Interviewer: The target is a DUF433 domain-containing protein from Halobacteria.

Target sequence: MAQQSSRIVREVHDEPHIEGSRITVRHIYERVHGRGLRPETVAERHNLDIADVYHALAYYHDHPEEMQEVEAQREKAIESAREKTTISPPDE

Starting minibinder: MKKEDREFLIKLLKYTYAFDIDELVEILSKRFPGVSPEDLEEFVIKILSTPDEKKAIEIIDNFLKKIQ

Structure prediction before any mutation:
């Protein structure tokens, strides 16, 4: 179903993500600029319209203070995940 | 069988936003060392493609069935 409104929302969690998914702006940014994947490859692998990928990338660059806050809170969220899911070494 | 693995994956759903996709694949490769990185990445991508918890749990259940 086609939508005419914004594609970046905060519905599933507080971190900005693509509407209709859990795919965050940071997920897309890191795959393109961290992993070095082309935007077209990201779109293909994630079954996204290429426009969605570019909207996420534009959002990242247009909201630097918000994305800096996302980075700052990431360590705390990962720590919480380890405690709550008991992500532990394979031994023991 | 696999109740502990299922519970782990269901809990992890809540925190997928915090990890890069490659980090999620690494976590899962340590937990499920017999599963290829390609299959783990496909699983992670499927989980991220839906906002619906019920659909995500179905993806988890299908994954666990497939790897046994």
């Amino acid at each position: 179903m086609a939508q005419q409104s914004s594609r970046i929302v905060r519905e599933v969690h507080d971190e900005p993500h693509i509407e209709g998914s859990r795919i965050t702006v940071r997920h897309i940014y890191e795959r393109v600029h961290g992993r070095g994947l082309r935007p077209e490859t990201v779109a293909e692998r994630h079954n996204l319209d290429i426009a969605d990928v570019y909207h996420a990338l534009a959002y990242y660059h247009d909201h630097p203070e918000e994305m800096q806050e996302v980075e700052a809170q990431r360590e705390k969220a990962i720590e919480s995940a380890r405690e709550k899911t008991t992500i532990s070494p394979p031994d023991e | 069988m696999k109740k502990e693995d299922r519970e782990f994956l269901i809990k992890l759903l809540k925190y997928t936003y915090a990890f890069d996709i490659d980090e999620l694949v690494e976590i899962l490769s340590k937990r499920f060392p017999g599963v290829s990185p390609e299959d783990l990445e496909e699983f992670v991508i499927k989980i991220l493609s839906t906002p619906d918890e019920k659909k995500a749990i179905e993806i988890i259940d299908n994954f666990l069935k497939k790897i046994q």

Designer: Every complex here is a model, and every binding outcome is predicted from it rather than measured.

Interviewer: The first step is D20→N/S49→G/P51→A in the binder. What do the original residues touch?

Designer: D20 forms salt bridges with target R26 and R74 but lies near the negative E30. S49 grazes target G20 and S21, while P51 rests on them and has a backbone hydrogen bond to R22. The variant is predicted to bind more tightly and becomes the incumbent. N20 meets target E30 without repulsion, and binder A51 and L48 gain backbone bonds to target G20 and I23, respectively. Charge relief and a closer backbone fit may both help.

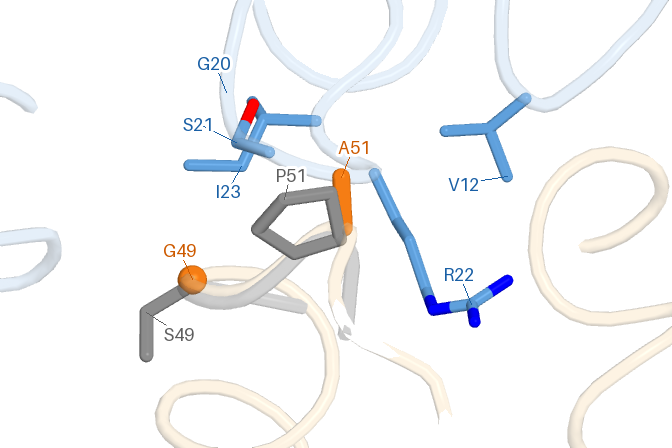
P51→A and S49→G beside target G20, S21 and R22, with old side chains gray, new ones orange and target residues blue. Each close-up shows one of several predicted models, with close polar atoms joined by dashes; the description keeps to bonds found in a majority of the models.

Interviewer: What about E41→Q/G49→T/A51→D?

Designer: E41 pairs with target R31, R35 and R45, while G49 and A51 adjoin the target's G20 loop. This comes out far behind in the prediction, with no reliable binding arrangement. Lost charge pairing or crowding at the loop could be responsible.

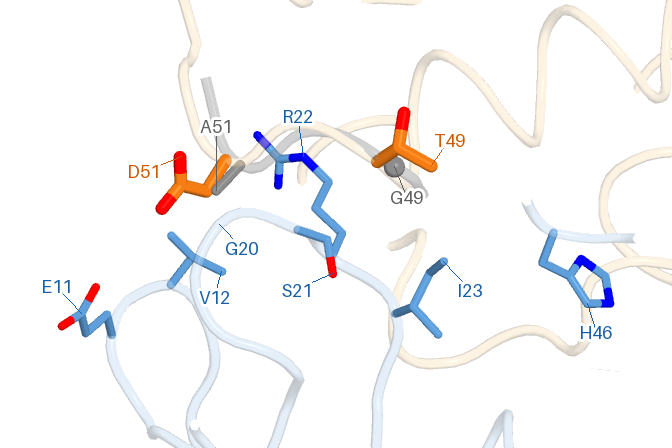
A51→D and G49→T near target G20, S21, R22 and I23.

Interviewer: And K11→D/Y17→H/I47→L?

Designer: K11 brushes target K84, T85 and S88, Y17 lies against H13 and A77, and I47 hardly reaches R22. Predicted binding is tighter, making this the incumbent. H17 hydrogen-bonds to target H13, D11 settles against T85, and L47 remains peripheral. Binder Y15 also gains a bond to target S80. The new polar contacts plausibly contribute, though no substitution is isolated.

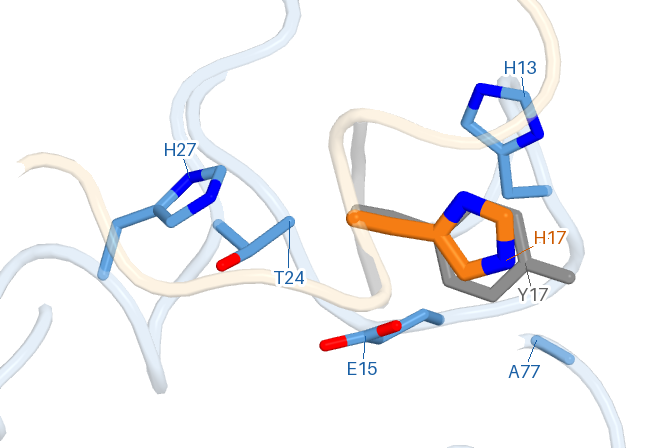
Y17→H beside target H13, E15 and A77.

Interviewer: How does H17→Q/I21→Q/I45→Q fare?

Designer: H17 has its bond to target H13, I21 sits against target H27, R31 and H46, and I45 covers R45 and H46. The variant is predicted to bind much more weakly. Q17 keeps the bond and Q21 makes one to target R31, but the isoleucines' packing largely disappears. Hydrogen bonding seems a poor replacement for it.

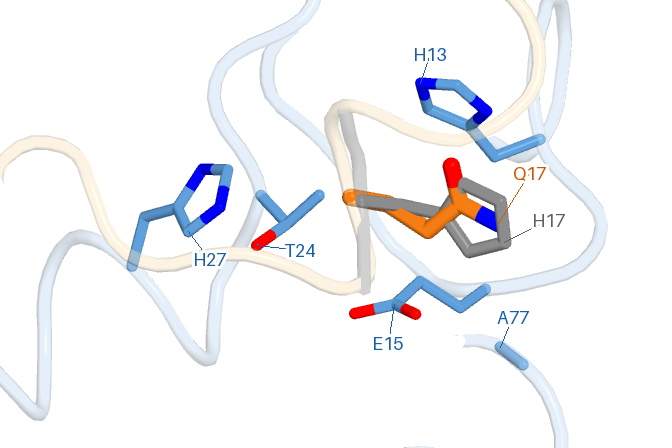
H17→Q beside target H13 and E15.

Interviewer: What happens with L13→Q/R31→Y/I45→H?

Designer: Binder L13 leans on target R22, binder R31 skims target T86, and I45 covers target R45 and H46. The prediction puts this far behind. Q13 hydrogen-bonds to target R22, but Y31 finds no lasting partner and H45 makes only glancing contact. Lost packing at binder position 45 is again a suspect.

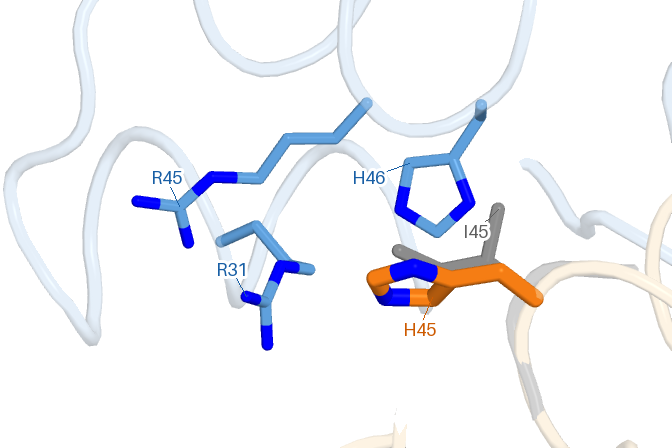
I45→H near target R31, R45 and H46.

Interviewer: And Y15→L/I45→E/L47→Y?

Designer: Y15 lies along target A77, S80 and A81, bonding to S80. I45 meets target R45 and H46, and L47 grazes R22. This is predicted to bind more weakly. L15 only brushes target A81, E45 keeps R45 alone, and Y47 adds nothing. Leucine may be too short to replace the ring against that helix.

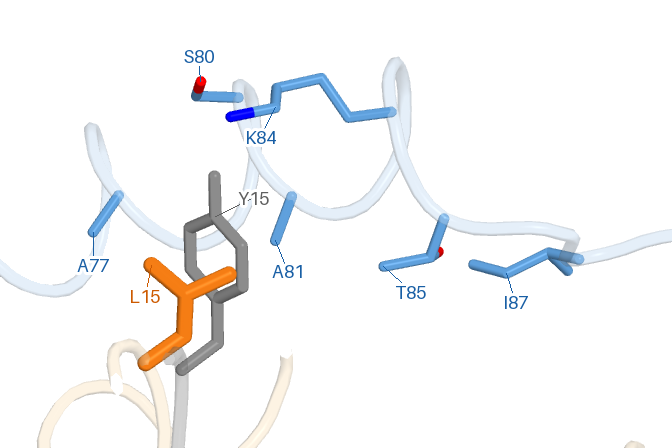
Y15→L facing target A77, S80 and A81.

Interviewer: Where does T16→S/E26→A/T50→N land?

Designer: T16 and T50 make backbone hydrogen bonds to target H27 and R22, and E26 touches P90. It comes out about level in the prediction, so the incumbent stays. Both bonds survive, probably because they depend little on these side chains, while A26 loosens the contact with target P90.

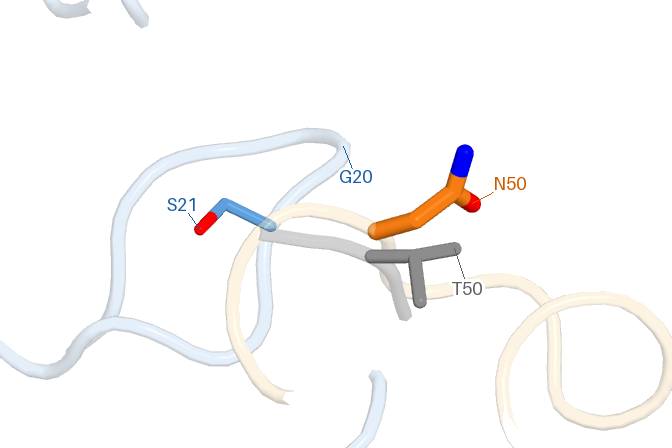
T50→N near target G20 and S21.

Interviewer: What of F8→L/H17→Y/L48→S?

Designer: F8 rests on target T86 and I87, and H17 bonds to H13. L48 lies against target R22 and H27, pairing backbones with R22. Predicted binding is much weaker. L8 only skims target P89, Y17 loses the H13 bond, and S48 shifts its packing to I23 while adding a backbone bond there. Shrinking two hydrophobic side chains likely costs more than that bond returns.

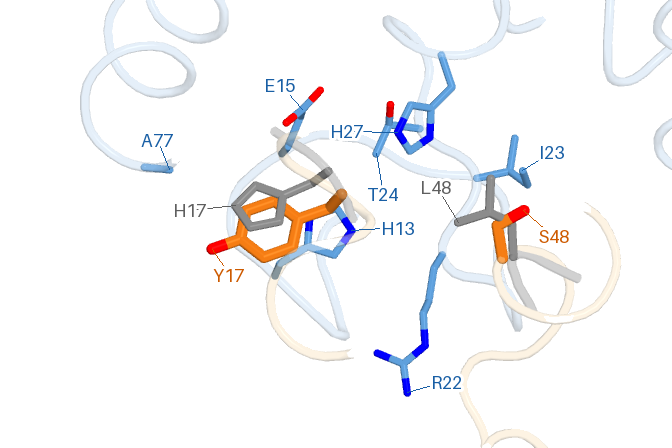
H17→Y and L48→S with target H13, R22, I23 and H27.

Interviewer: And H17→Y/N20→P/G49→S?

Designer: H17 bonds to target H13, N20 touches E30, and G49 grazes G20 and S21. The variant falls behind in the prediction. P20 and S49 keep similar contacts. Y17 packs more broadly but lacks the hydrogen bond, and binder Y15 loses its bond to target S80. Those polar losses may explain the drop.

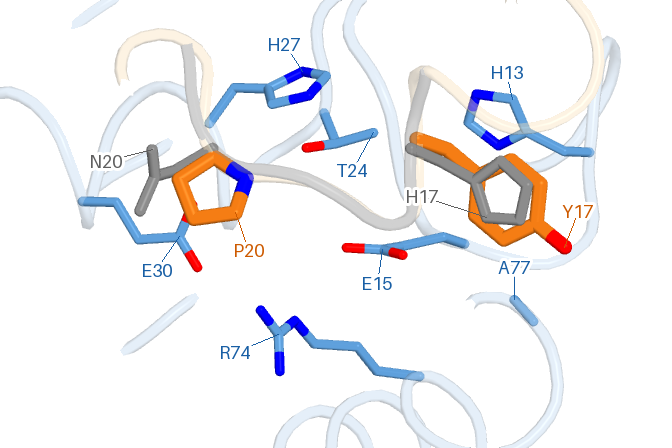
H17→Y and N20→P near target H13, E15, E30 and A77.

Interviewer: How about D11→L/Y15→M/I21→Q?

Designer: D11 touches target T85, Y15 lies on the helix around S80, and I21 sits among H27, R31 and H46. This is predicted to bind more weakly. Neither L11 nor M15 holds a stable contact. Q21 bonds to target H46 but leaves H27. Reduced packing at both patches is the likely cost.

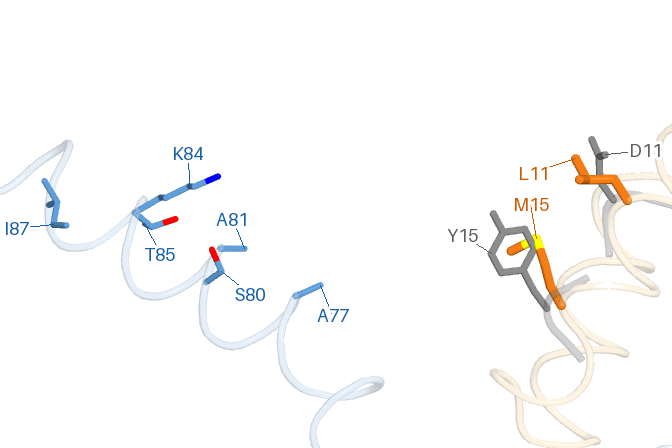
Y15→M and D11→L opposite target S80, A81 and T85.

Interviewer: What does N20→S/I45→L/A51→P do?

Designer: N20 meets target E30, I45 covers R45 and H46, and A51 pairs backbones with G20. It comes out behind in the prediction. S20 and L45 keep the same partners, while P51 trades the bond to target G20 for one to R22. These small differences don't clearly explain the result.

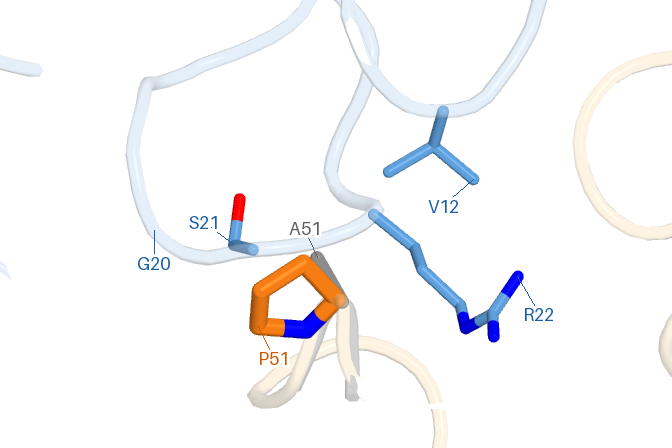
A51→P beside target G20, S21 and R22.

Interviewer: And G49→S/A51→P/E53→D?

Designer: G49 brushes target G20 and S21, A51 bonds to G20, and E53 scarcely reaches R22. Predicted binding is essentially unchanged, and the incumbent stays. P51 makes the same trade as before, while D53 gains a salt bridge to target R22. Either proline costs little or that bridge offsets it.

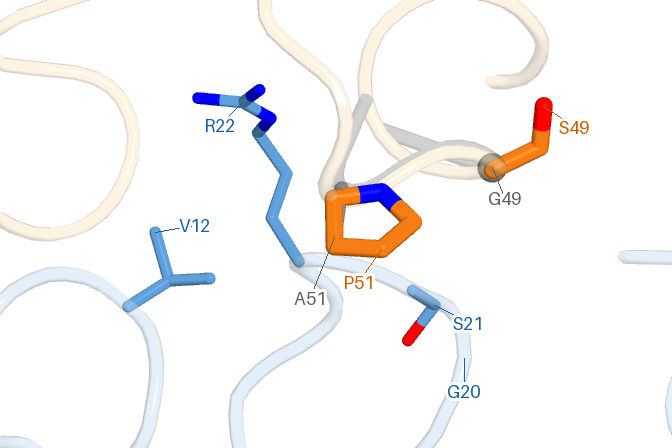
A51→P and G49→S along target G20, S21 and R22.

Interviewer: What about T16→S/E23→Q/K30→R?

Designer: T16 has a backbone bond to target H27, E23 rests on P90, and K30 lightly touches S88, P89 and P90. This is predicted to bind more tightly and becomes the incumbent. S16 and Q23 preserve their contacts, while R30 hydrogen-bonds to the target backbone at S88 and P89. Arginine's several donors may suit that loop, although binder Y15 also gains contact with target I87, and H17 now bonds to target E15.

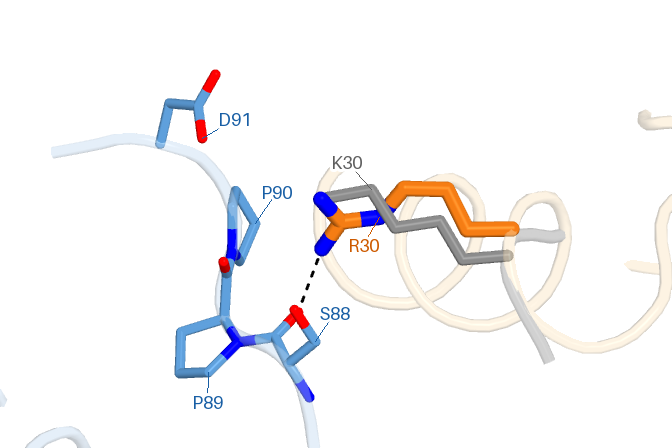
K30→R beside target S88, P89 and P90.

Interviewer: How does D22→Y/E41→V/T50→H compare?

Designer: D22 forms salt bridges with target R31 and R35, and E41 with R31 and R45. T50 has a backbone bond to target R22. The variant comes out far behind in the prediction and cannot be placed reliably on the target. Removing two acids that face an arginine cluster is a plausible cause.

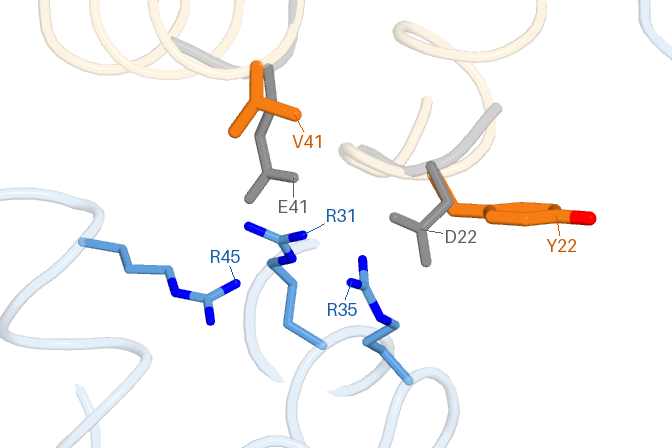
D22→Y and E41→V near target R31, R35 and R45, with the variant overlaid on the earlier design's pose.

Interviewer: And N20→S/Q23→E/G49→S?

Designer: N20 touches target E30, Q23 rests on P90, and G49 skims the G20 loop. The prediction is about even, so these aren't carried forward. The serines change little, and E23 adds a salt bridge to target R74 with no evident net benefit.

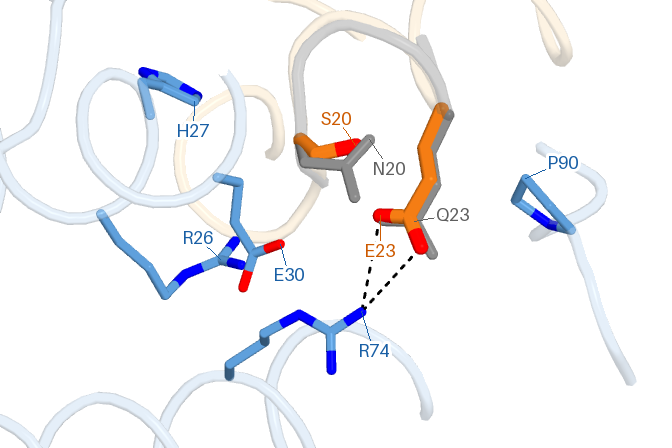
N20→S and Q23→E near target E30, R74 and P90.

Interviewer: What comes of F8→T/I21→D/R30→I?

Designer: F8 lies on target T86 and I87, I21 meets H27, R31 and H46, and R30 holds the backbone of S88 and P89. This is predicted to bind far more weakly. D21 gains salt bridges to target R31 and R45, but T8 and I30 disengage. The new charge pairs apparently cannot make up for the lost hold on that loop.

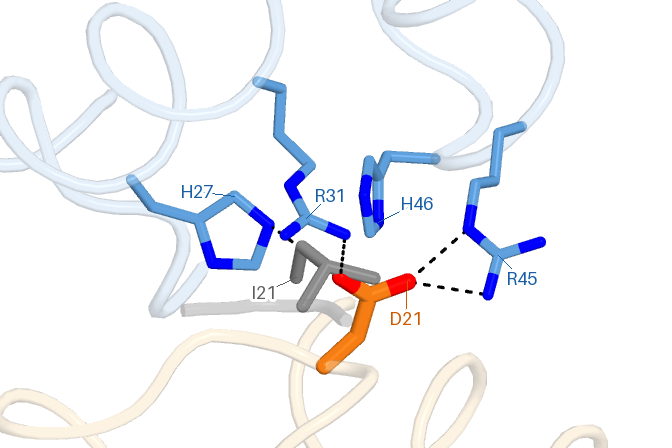
I21→D among target H27, R31, R45 and H46.

Interviewer: And N20→S/I27→M/T50→Q?

Designer: N20 contacts target E30, I27 lies against I87 and P90, and T50 bonds to R22. The prediction places it behind. S20 and Q50 keep those contacts and M27 additionally reaches target P89. However, binder E26 loses its packing against P90, and A51 its bond to target G20, which may outweigh the gain.

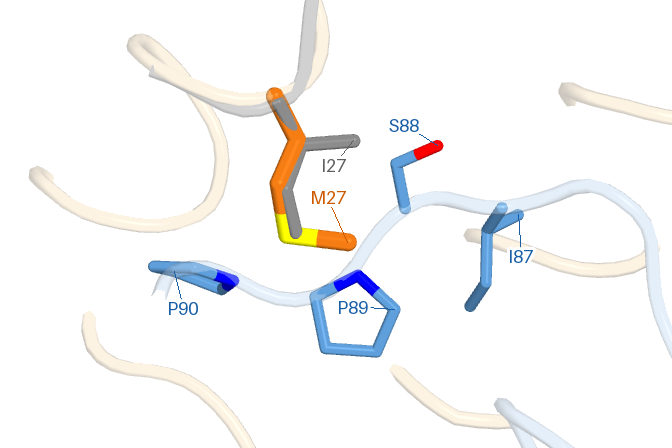
I27→M beside target I87, P89 and P90.

Interviewer: What about Y15→F/E41→P/L48→E?

Designer: Y15 bonds to target S80, E41 pairs with R31 and R45, and L48 rests on R22. Predicted binding is much weaker. F15 still packs but lacks the bonding hydroxyl, and P41 loses the salt bridges. E48 pairs with target R31, while binder I21 loses its packing there and at H27. These losses, perhaps with proline distorting the helix, probably combine.

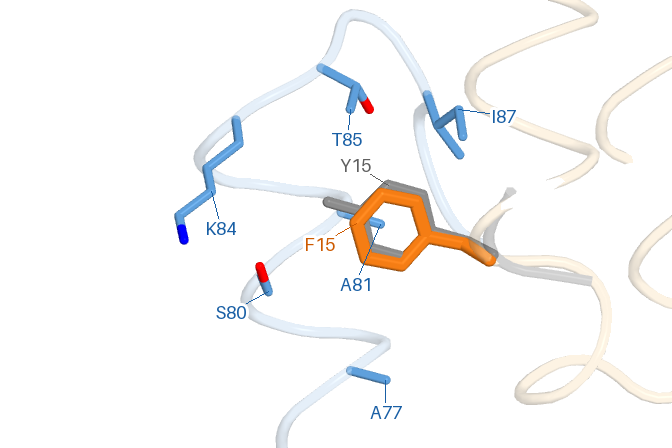
Y15→F facing target A77, S80, A81 and T85.

Interviewer: Which design is best overall?

Designer: The incumbent carrying K11→D/T16→S/Y17→H/D20→N/E23→Q/K30→R/I47→L/S49→G/P51→A. It is predicted to bind far more tightly than the start, with a confidently modeled interface.

Its sequence: MKKEDREFLIDLLKYSHAFNIDQLVEILSRRFPGVSPEDLEEFVIKLLGTADEKKAIEIIDNFLKKIQ

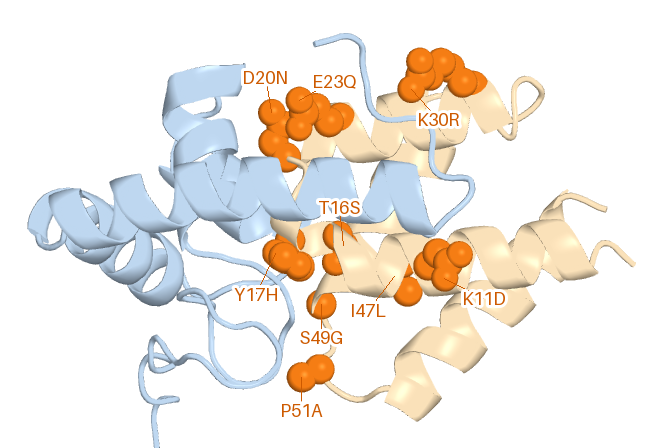
The final complex, with the target pale blue, the binder pale orange and side chains that differ from the start as orange spheres.

Interviewer: So what does this target want from a binder?

Designer: Because substitutions come in groups, individual roles are inferred. The predictions favor acids at binder positions 22 and 41, facing target R31, R35 and R45, with hydrophobic I21 and I45 alongside and L48 against target R22. They favor aromatic F8, Y15 and F19 along the target's stretch from I78 to P90, with tyrosine's hydroxyl reaching S80 and binder R30 donating hydrogen bonds to the loop backbone.

The favored designs also have histidine at binder position 17 near target H13 and E15, a neutral residue at 20 beside target E30, and small residues at 49 and 51 by the target's G20 loop. Binder positions 16 and 50 bond through the backbone and appear to tolerate conservative changes. The predictions argue against removing the acids at 22 and 41, shrinking the aromatics, or making the hydrophobic contacts polar, even when that adds a hydrogen bond or salt bridge.